The target is response regulator rcp1, from Cytophagales.

Target sequence: MKQIIYLVDDDEDDCYLAQRALHPEANCDFSVFSDGHALINYLVTHPAAPLPTLVLLDLNMPLLNGFETLRMLKANPEWATIPVVILTTSDHPDDRTRSYALGADAFLTKPADYRSLNEVLASVSNCWRSVLEQSHNV

Starting nanobody, numbered sequentially along the chain: QWQLVESGGGLVQAGGSLRLSCTASGFTVSTEAMGWYRQTAGNEREWVAFIYPNDQTFYADSVKGRFTISRDNAKNTVYLQMNSLKPEDTAVYYCAASHYDSSSTSWGQGTPVTVSS

Backbone model:
Amino acid sequence: MKQIIYLVDDDEDDCYLAQRALHPEANCDFSVFSDGHALINYLVTHPAAPLPTLVLLDLNMPLLNGFETLRMLKANPEWATIPVVILTTSDHPDDRTRSYALGADAFLTKPADYRSLNEVLASVSNCWRSVLEQSHNV
Amino acid sequence: QWQLVESGGGLVQAGGSLRLSCTASGFTVSTEAMGWYRQTAGNEREWVAFIYPNDQTFYADSVKGRFTISRDNAKNTVYLQMNSLKPEDTAVYYCAASHYDSSSTSWGQGTPVTVSS
């Protein structure tokens, strides 16, 4: 089954790096939304499209932030089953607690460097592969 | 050119009501996410309420149950009915359209609302 990954993040550099790190042989569809309104508007206007199998959601976005976006996703019965992983620069305990209270499935802190970002992404989806795993995988 | 024009702001006593209007030109309000933000001096704009093309509505927790967003497609207009107003609702209210294709937001000029105690 094809993996359909949505990244919701206003940081163009992190979005570009995540796309470049995709495993070239993986059966993955990867889409980027620069804020929560873009995501919600897309879901509303494309009801016949398959739902994402994973949403990676940044908390710190202008206009409609990640908490508000998460609340909107979980308030709609059709979207509430979508797995949501928070991927954000925040490591504040209150942000983690609030994210889980709103229905996040996981909370991951974005690392500063590309190689560490690749490892975080590989931990949540087979669309990315661990660099260490690639060299030792039989 | 996309334009949004707000009206309906003013001075009102706590517990009172106002209805804000936002009329769009250059695009159809039924095909975009439409809504309201508000801003007090020295603070970032705060999300208030939005209506999406499928008629789903969402509200900030601070206004839920008191404010109602609606749309009149024939007038190409979005409304914010504000009831049970509190002094903390005092702000400049901005109409916004979130354009899905461009990840951009169109803004109105803002309409001031003052709620006196």

All structures and outcomes here come from computation, and none has been measured in an experiment.

## Round 1

We flag F58Y with T105Y as probably tighter, by prediction, than the starting design, our first template. Binder T105 in CDR3 only grazes target L63, whereas Y105 rests against target H37 and L63 and hydrogen bonds to D35. In CDR2, either ring at 58 lies on target M72. The reach and hydroxyl of Y105 are the likelier source of the gain, though neither replacement is tested alone. Both enter the template.

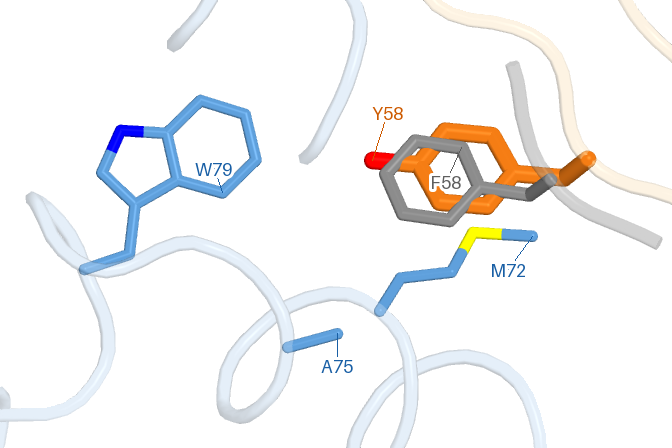
F58Y beside target M72, A75 and W79, with the old side chain gray, the new one orange and target residues blue. These views use one predicted model apiece and draw its polar contacts as dashes; the description keeps to bonds found in a majority of the models.

## Round 2

As a variant of the template, the design with Q56L, Y58L and Y100D is a weaker predicted binder. L56 gains packing against target W79 and L58 still meets M72, but D100 only brushes the target where Y100 lay against N41, Y42 and H46. Binder Y37 also loses its hydrogen bond to the target L63 backbone, and binder W47 and S98 lose some packing. Removing one or both rings may unsettle the wider interface.

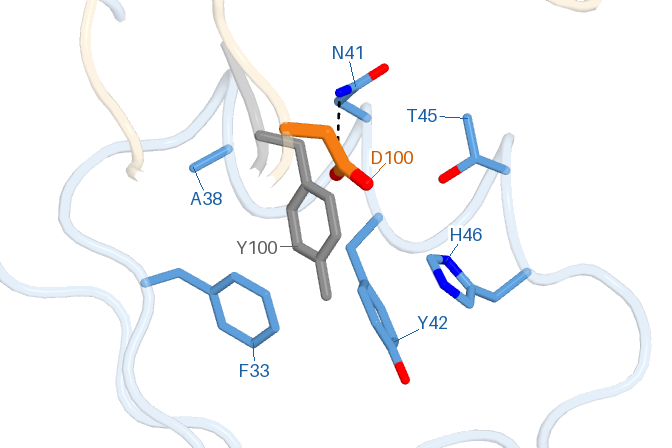
Y100D with target N41, Y42, T45 and H46.

## Round 3

What is modeled here is E32R with S103K, and it appears to impair binding severely. In the template, E32 and S103 just reach target N41 and S34, respectively. The variant cannot be placed reliably on the target. The added bulk and positive charge may be unwelcome, but such faint contacts do not explain the loss.

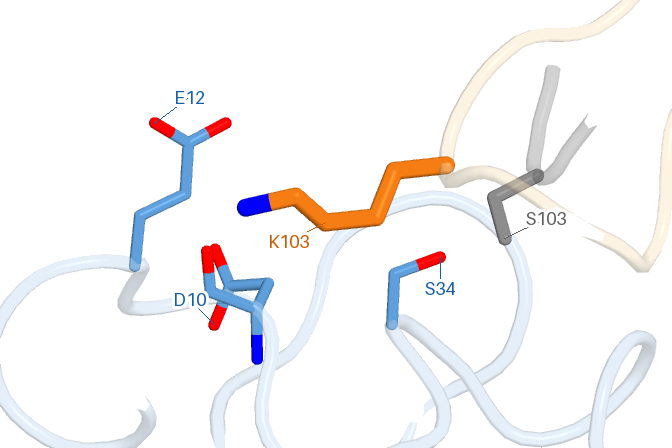
S103K laid onto the template's pose, near target D10, E12 and S34.

## Round 4

A note on Q56T with Y105A: predicted binding goes down sharply. No dependable complex emerges, so we reason from the template. Q56 makes only glancing contacts, while Y105 hydrogen bonds to target D35 and covers H37 and L63. Alanine has neither the hydroxyl nor the reach for this, which makes Y105A the main suspect.

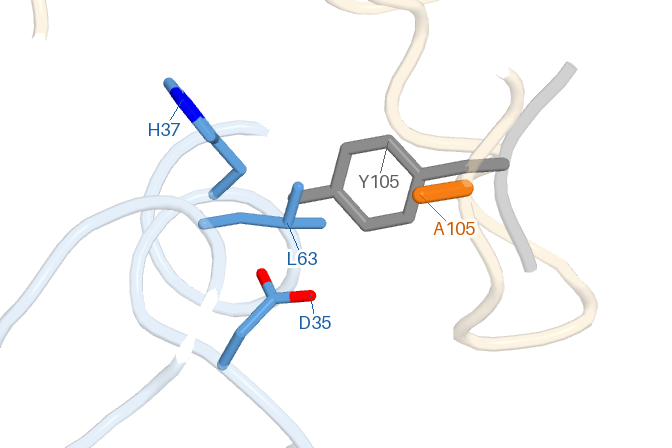
Y105A with target D35, H37 and L63.

## Round 5

It would seem that Y52A, Y58F and S98G leave predicted affinity far lower, with the binding mode uncertain. In the template, Y52 hydrogen bonds to target H37 and lies along I40, N41 and V44 of the same helix, while S98 also touches H37. Since phenylalanine at 58 is tolerated in the starting design, stripping side chains from around H37 is the more plausible cause.

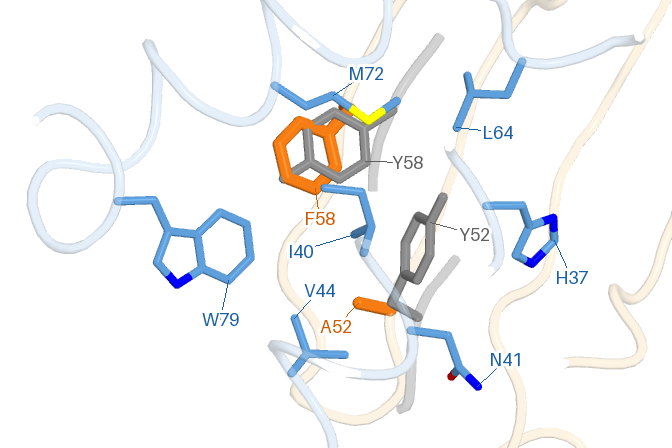
Y52A and Y58F with target H37, I40, N41, V44 and M72.

## Round 6

We flag E32R, F50L and S103I as probably much looser than the template in the model, which finds no convincing placement. Binder F50 normally sets its ring against target H37, and leucine may be a poor substitute for that flat surface. However, E32R is shared with round 3 and could also be responsible.

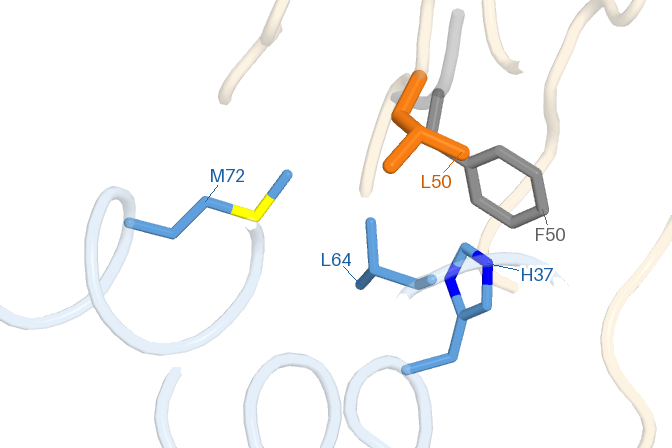
F50L with target H37, L64 and M72.

## Round 7

With P53A and N54D, the variant is expected to be a weaker binder than the template. Binder P53 fits against target N41, V44 and T45, while A53 scarcely reaches V44. Position 54 keeps its contact with V44, but now puts a charge beside that hydrophobic side chain. Either this charge or the loss of proline's packing and rigidity could account for the decline.

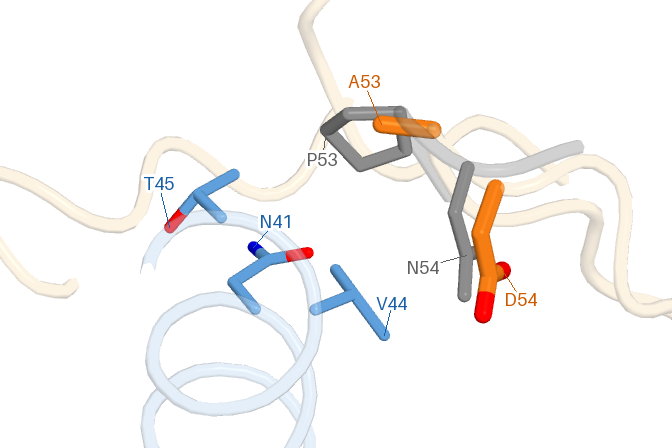
P53A and N54D with target N41, V44 and T45.

## Round 8

Here we model Q56L with S103G, and the pair appears to enhance binding. Q56 only skims target V44, N76 and W79, whereas L56 settles against W79, whose indole ring suits a nonpolar partner. Nearby, binder Y58 gains a hydrogen bond to the target M72 backbone. Position 103 remains in marginal contact with target S34, so the leucine offers the clearer explanation, though glycine may contribute. Both replacements join the template.

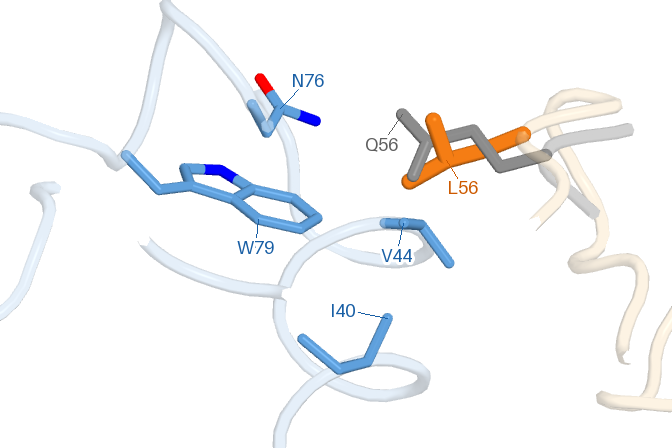
Q56L with target I40, V44, N76 and W79.

## Round 9

A note on F50L, Y100F and G103A: computed binding falls steeply. L50 keeps target H37 and adds L64 and M72, F100 keeps target N41 and adds H46, and A103 still grazes S34. These local contacts do not explain the fall. Binder Y37, however, loses its hydrogen bond to the target L63 backbone, suggesting that the framework sits less well.

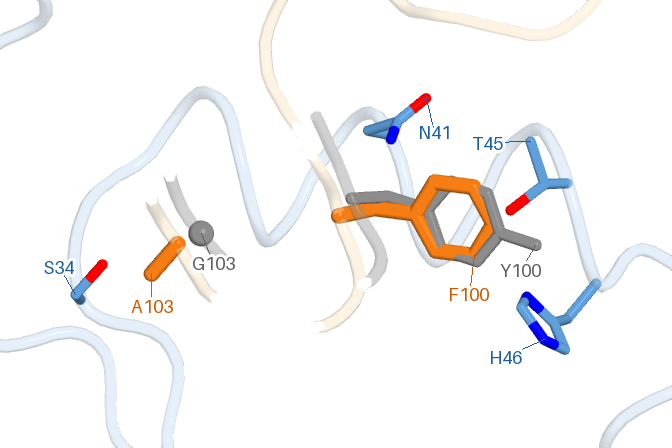
Y100F and G103A with target S34, N41, T45 and H46.

## Round 10

It would seem that L56G, Y58R and S98D leave modeled affinity much lower, and no trustworthy pose results. Glycine removes the side chain that meets target W79, while arginine and aspartate bring charges to positions that pack against target M72 and H37. Burying a charge without a partner is costly, so any of the three could do harm.

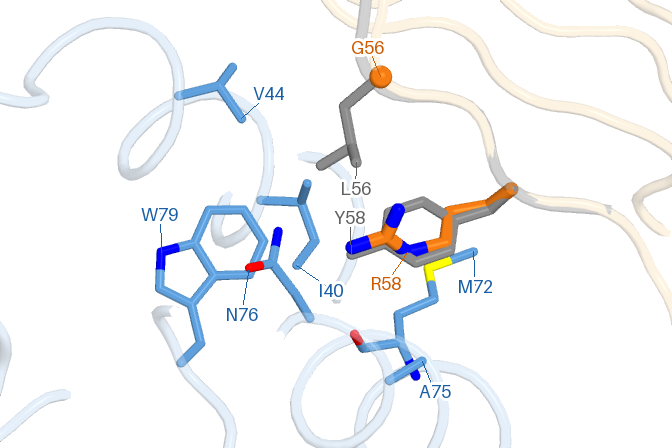
Y58R and L56G laid onto the template's pose, near target M72, N76 and W79.

## Round 11

We flag F50L with P53N as predicted to be far looser than the template. L50 still contacts target H37, but N53 hardly touches V44 and T45, where proline sat closely. Binder Y37 again loses its bond to the target L63 backbone, and Y105 loses its packing against target D35. The parallel with round 9 suggests that F50 helps seat the neighboring framework.

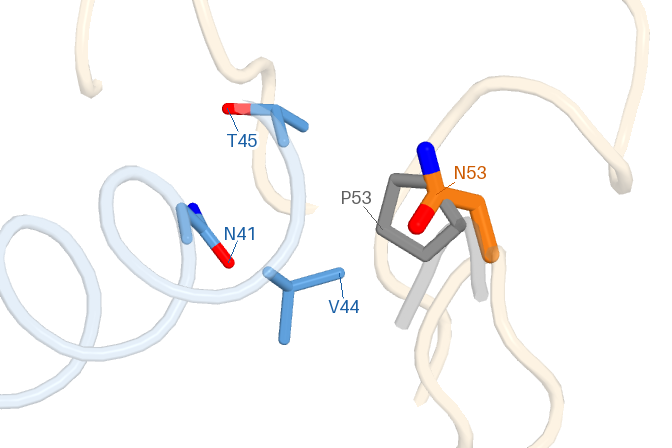
P53N with target N41, V44 and T45.

## Round 12

As a variant of the template, the design with F50R, Y58H and Y100H is a much weaker predicted binder, with no settled position on the target. The three original rings lie against target H37, M72 and N41, respectively. More polar side chains probably serve that packing poorly, and histidine at 58 may be too short to keep the hydrogen bond to the M72 backbone.

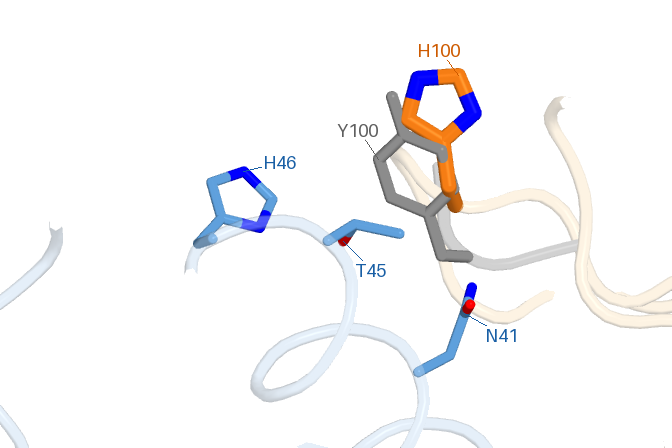
Y100H with target N41, T45 and H46.

## Round 13

What is modeled in this case is A33V, Y52W and Y100F, and the set appears to impair binding greatly. All three original residues press against target N41, and Y52 also hydrogen bonds to H37. The new contacts cannot be read with confidence, but the larger valine and tryptophan may crowd the helix, and tryptophan lacks the tyrosine hydroxyl.

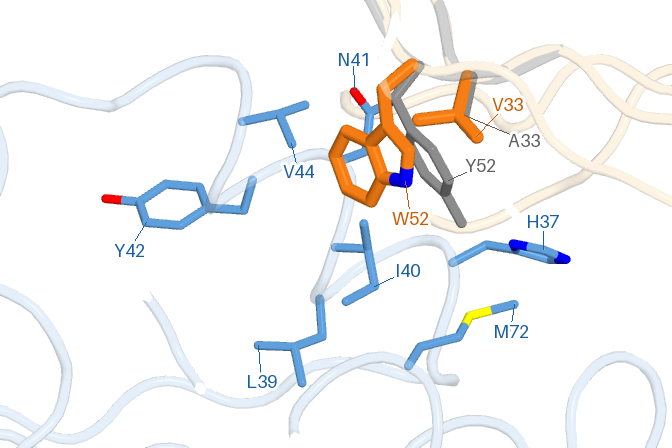
Y52W and A33V laid onto the template's pose, near target H37, I40, N41 and V44.

## Round 14

A note on Y52F with Y105V: expected binding drops a long way, leaving no reliable structure. Phenylalanine keeps the ring at 52 but cannot hydrogen bond to target H37. Valine at 105 gives up both the hydroxyl that suits target D35 and the ring over H37 and L63. These polar anchors probably matter, although their shares cannot be separated.

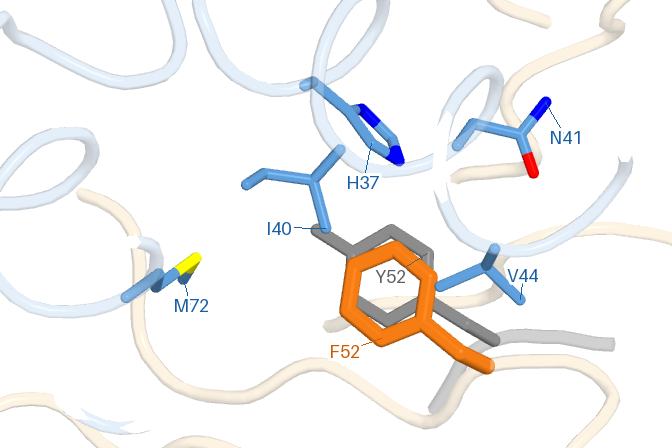
Y52F with target H37, I40, N41 and V44.

## Round 15

It would seem that F50L and Y52K leave computed affinity far lower. Both original rings contact target H37, and without them the model gives no credible arrangement. A flexible, charged lysine is probably ill suited to the site beside target I40, and F50L already features in several large losses.

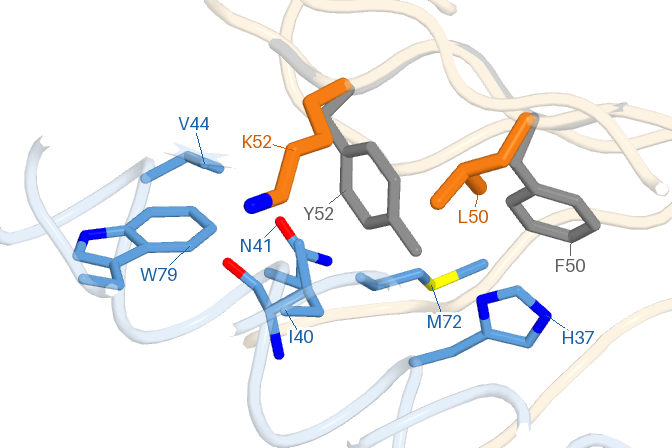
Y52K and F50L laid onto the template's pose, near target H37, I40 and N41.

## Round 16

We flag S98L, H99R and Y100D as probably tighter than the template, according to the prediction. Where S98 touched target H37, the longer L98 lies against A38 and N41, and binder W47 gains contact with H37. Position 99 has no consistent target contact before or after, and D100 gives up the tyrosine's contact with N41. Leucine's packing on the helix plausibly outweighs that loss, though it is not tested alone. All three pass into the template.

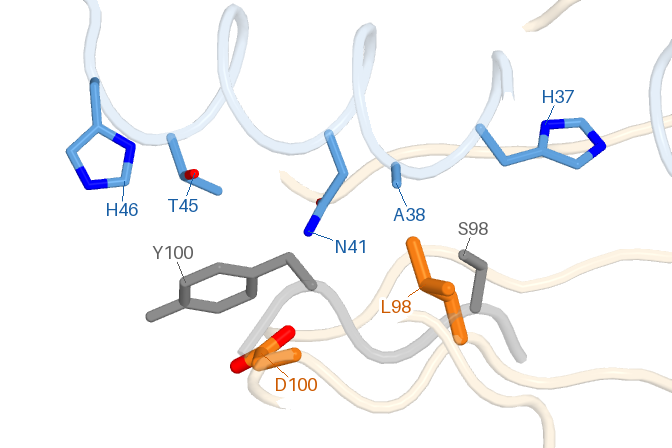
S98L and Y100D with target H37, A38, N41, T45 and H46.

## Round 17

With Y52M and N54F, the variant is predicted to be a far weaker binder than the template. M52 fits against target H37, I40 and N41 but lacks the hydrogen bond to H37, while F54 stays on V44. Binder Y37 loses its bond to the target L63 backbone, and P53 and L56 lose their packing against target V44 and W79. New contacts appear, including hydrogen bonds from binder W47 to target H37 and between the backbones of binder S102 and target S34. The interface seems to shift into a poorer fit despite them.

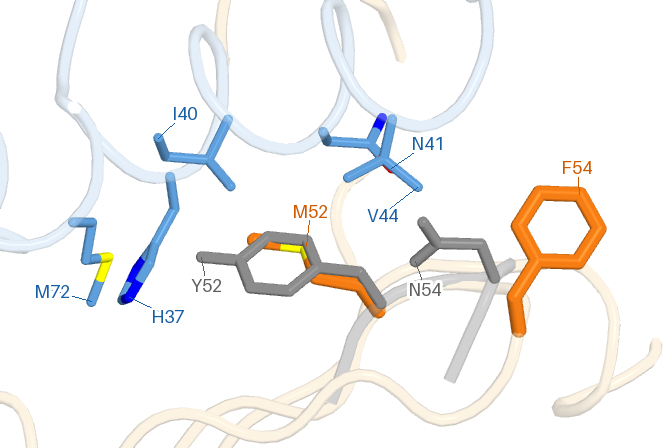
Y52M and N54F with target H37, I40, N41 and V44.

## What the target wants

The best design is the template from round 16, carrying Q56L, F58Y, S98L, H99R, Y100D, S103G and T105Y. It is predicted to bind far better than the starting nanobody, and its interface is modeled with confidence.

Final sequence: QWQLVESGGGLVQAGGSLRLSCTASGFTVSTEAMGWYRQTAGNEREWVAFIYPNDLTYYADSVKGRFTISRDNAKNTVYLQMNSLKPEDTAVYYCAALRDDSGSYSWGQGTPVTVSS

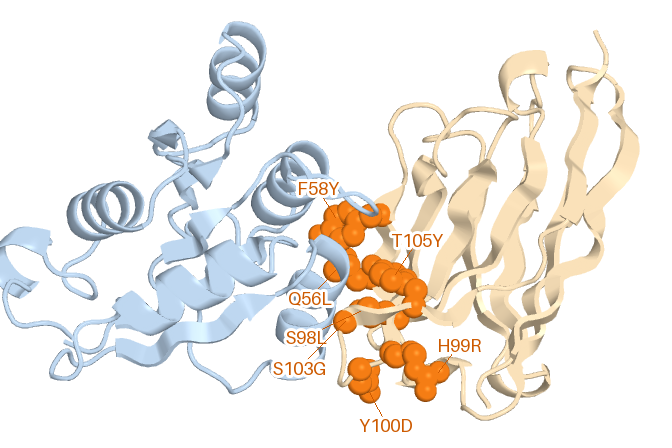
The final complex, with the target pale blue, the binder pale orange and side chains that differ from the start as orange spheres.

The predictions favor a binder that surrounds target H37 with aromatic side chains: Y37 and Y52 hydrogen bond to it, while W47, F50 and Y105 pack against it. Tyrosine is favored where its hydroxyl finds a partner, as with Y105 at target D35 and Y58 at the target M72 backbone. The framework, never varied here, also supplies W107 against target L63 and a salt bridge from D61 to target R71.

Around this core, the predictions favor nonpolar packing, with P53 on target V44 and T45, L56 on W79, and L98 on A38 and N41. Binder position 100 can do without its ring, at least alongside L98 and R99.

They disfavor replacing F50, Y52, P53 or Y105, adding charge at packed positions, and disturbing the bond from binder Y37 to the target L63 backbone. Because every round combines replacements, these preferences for individual positions remain inferences.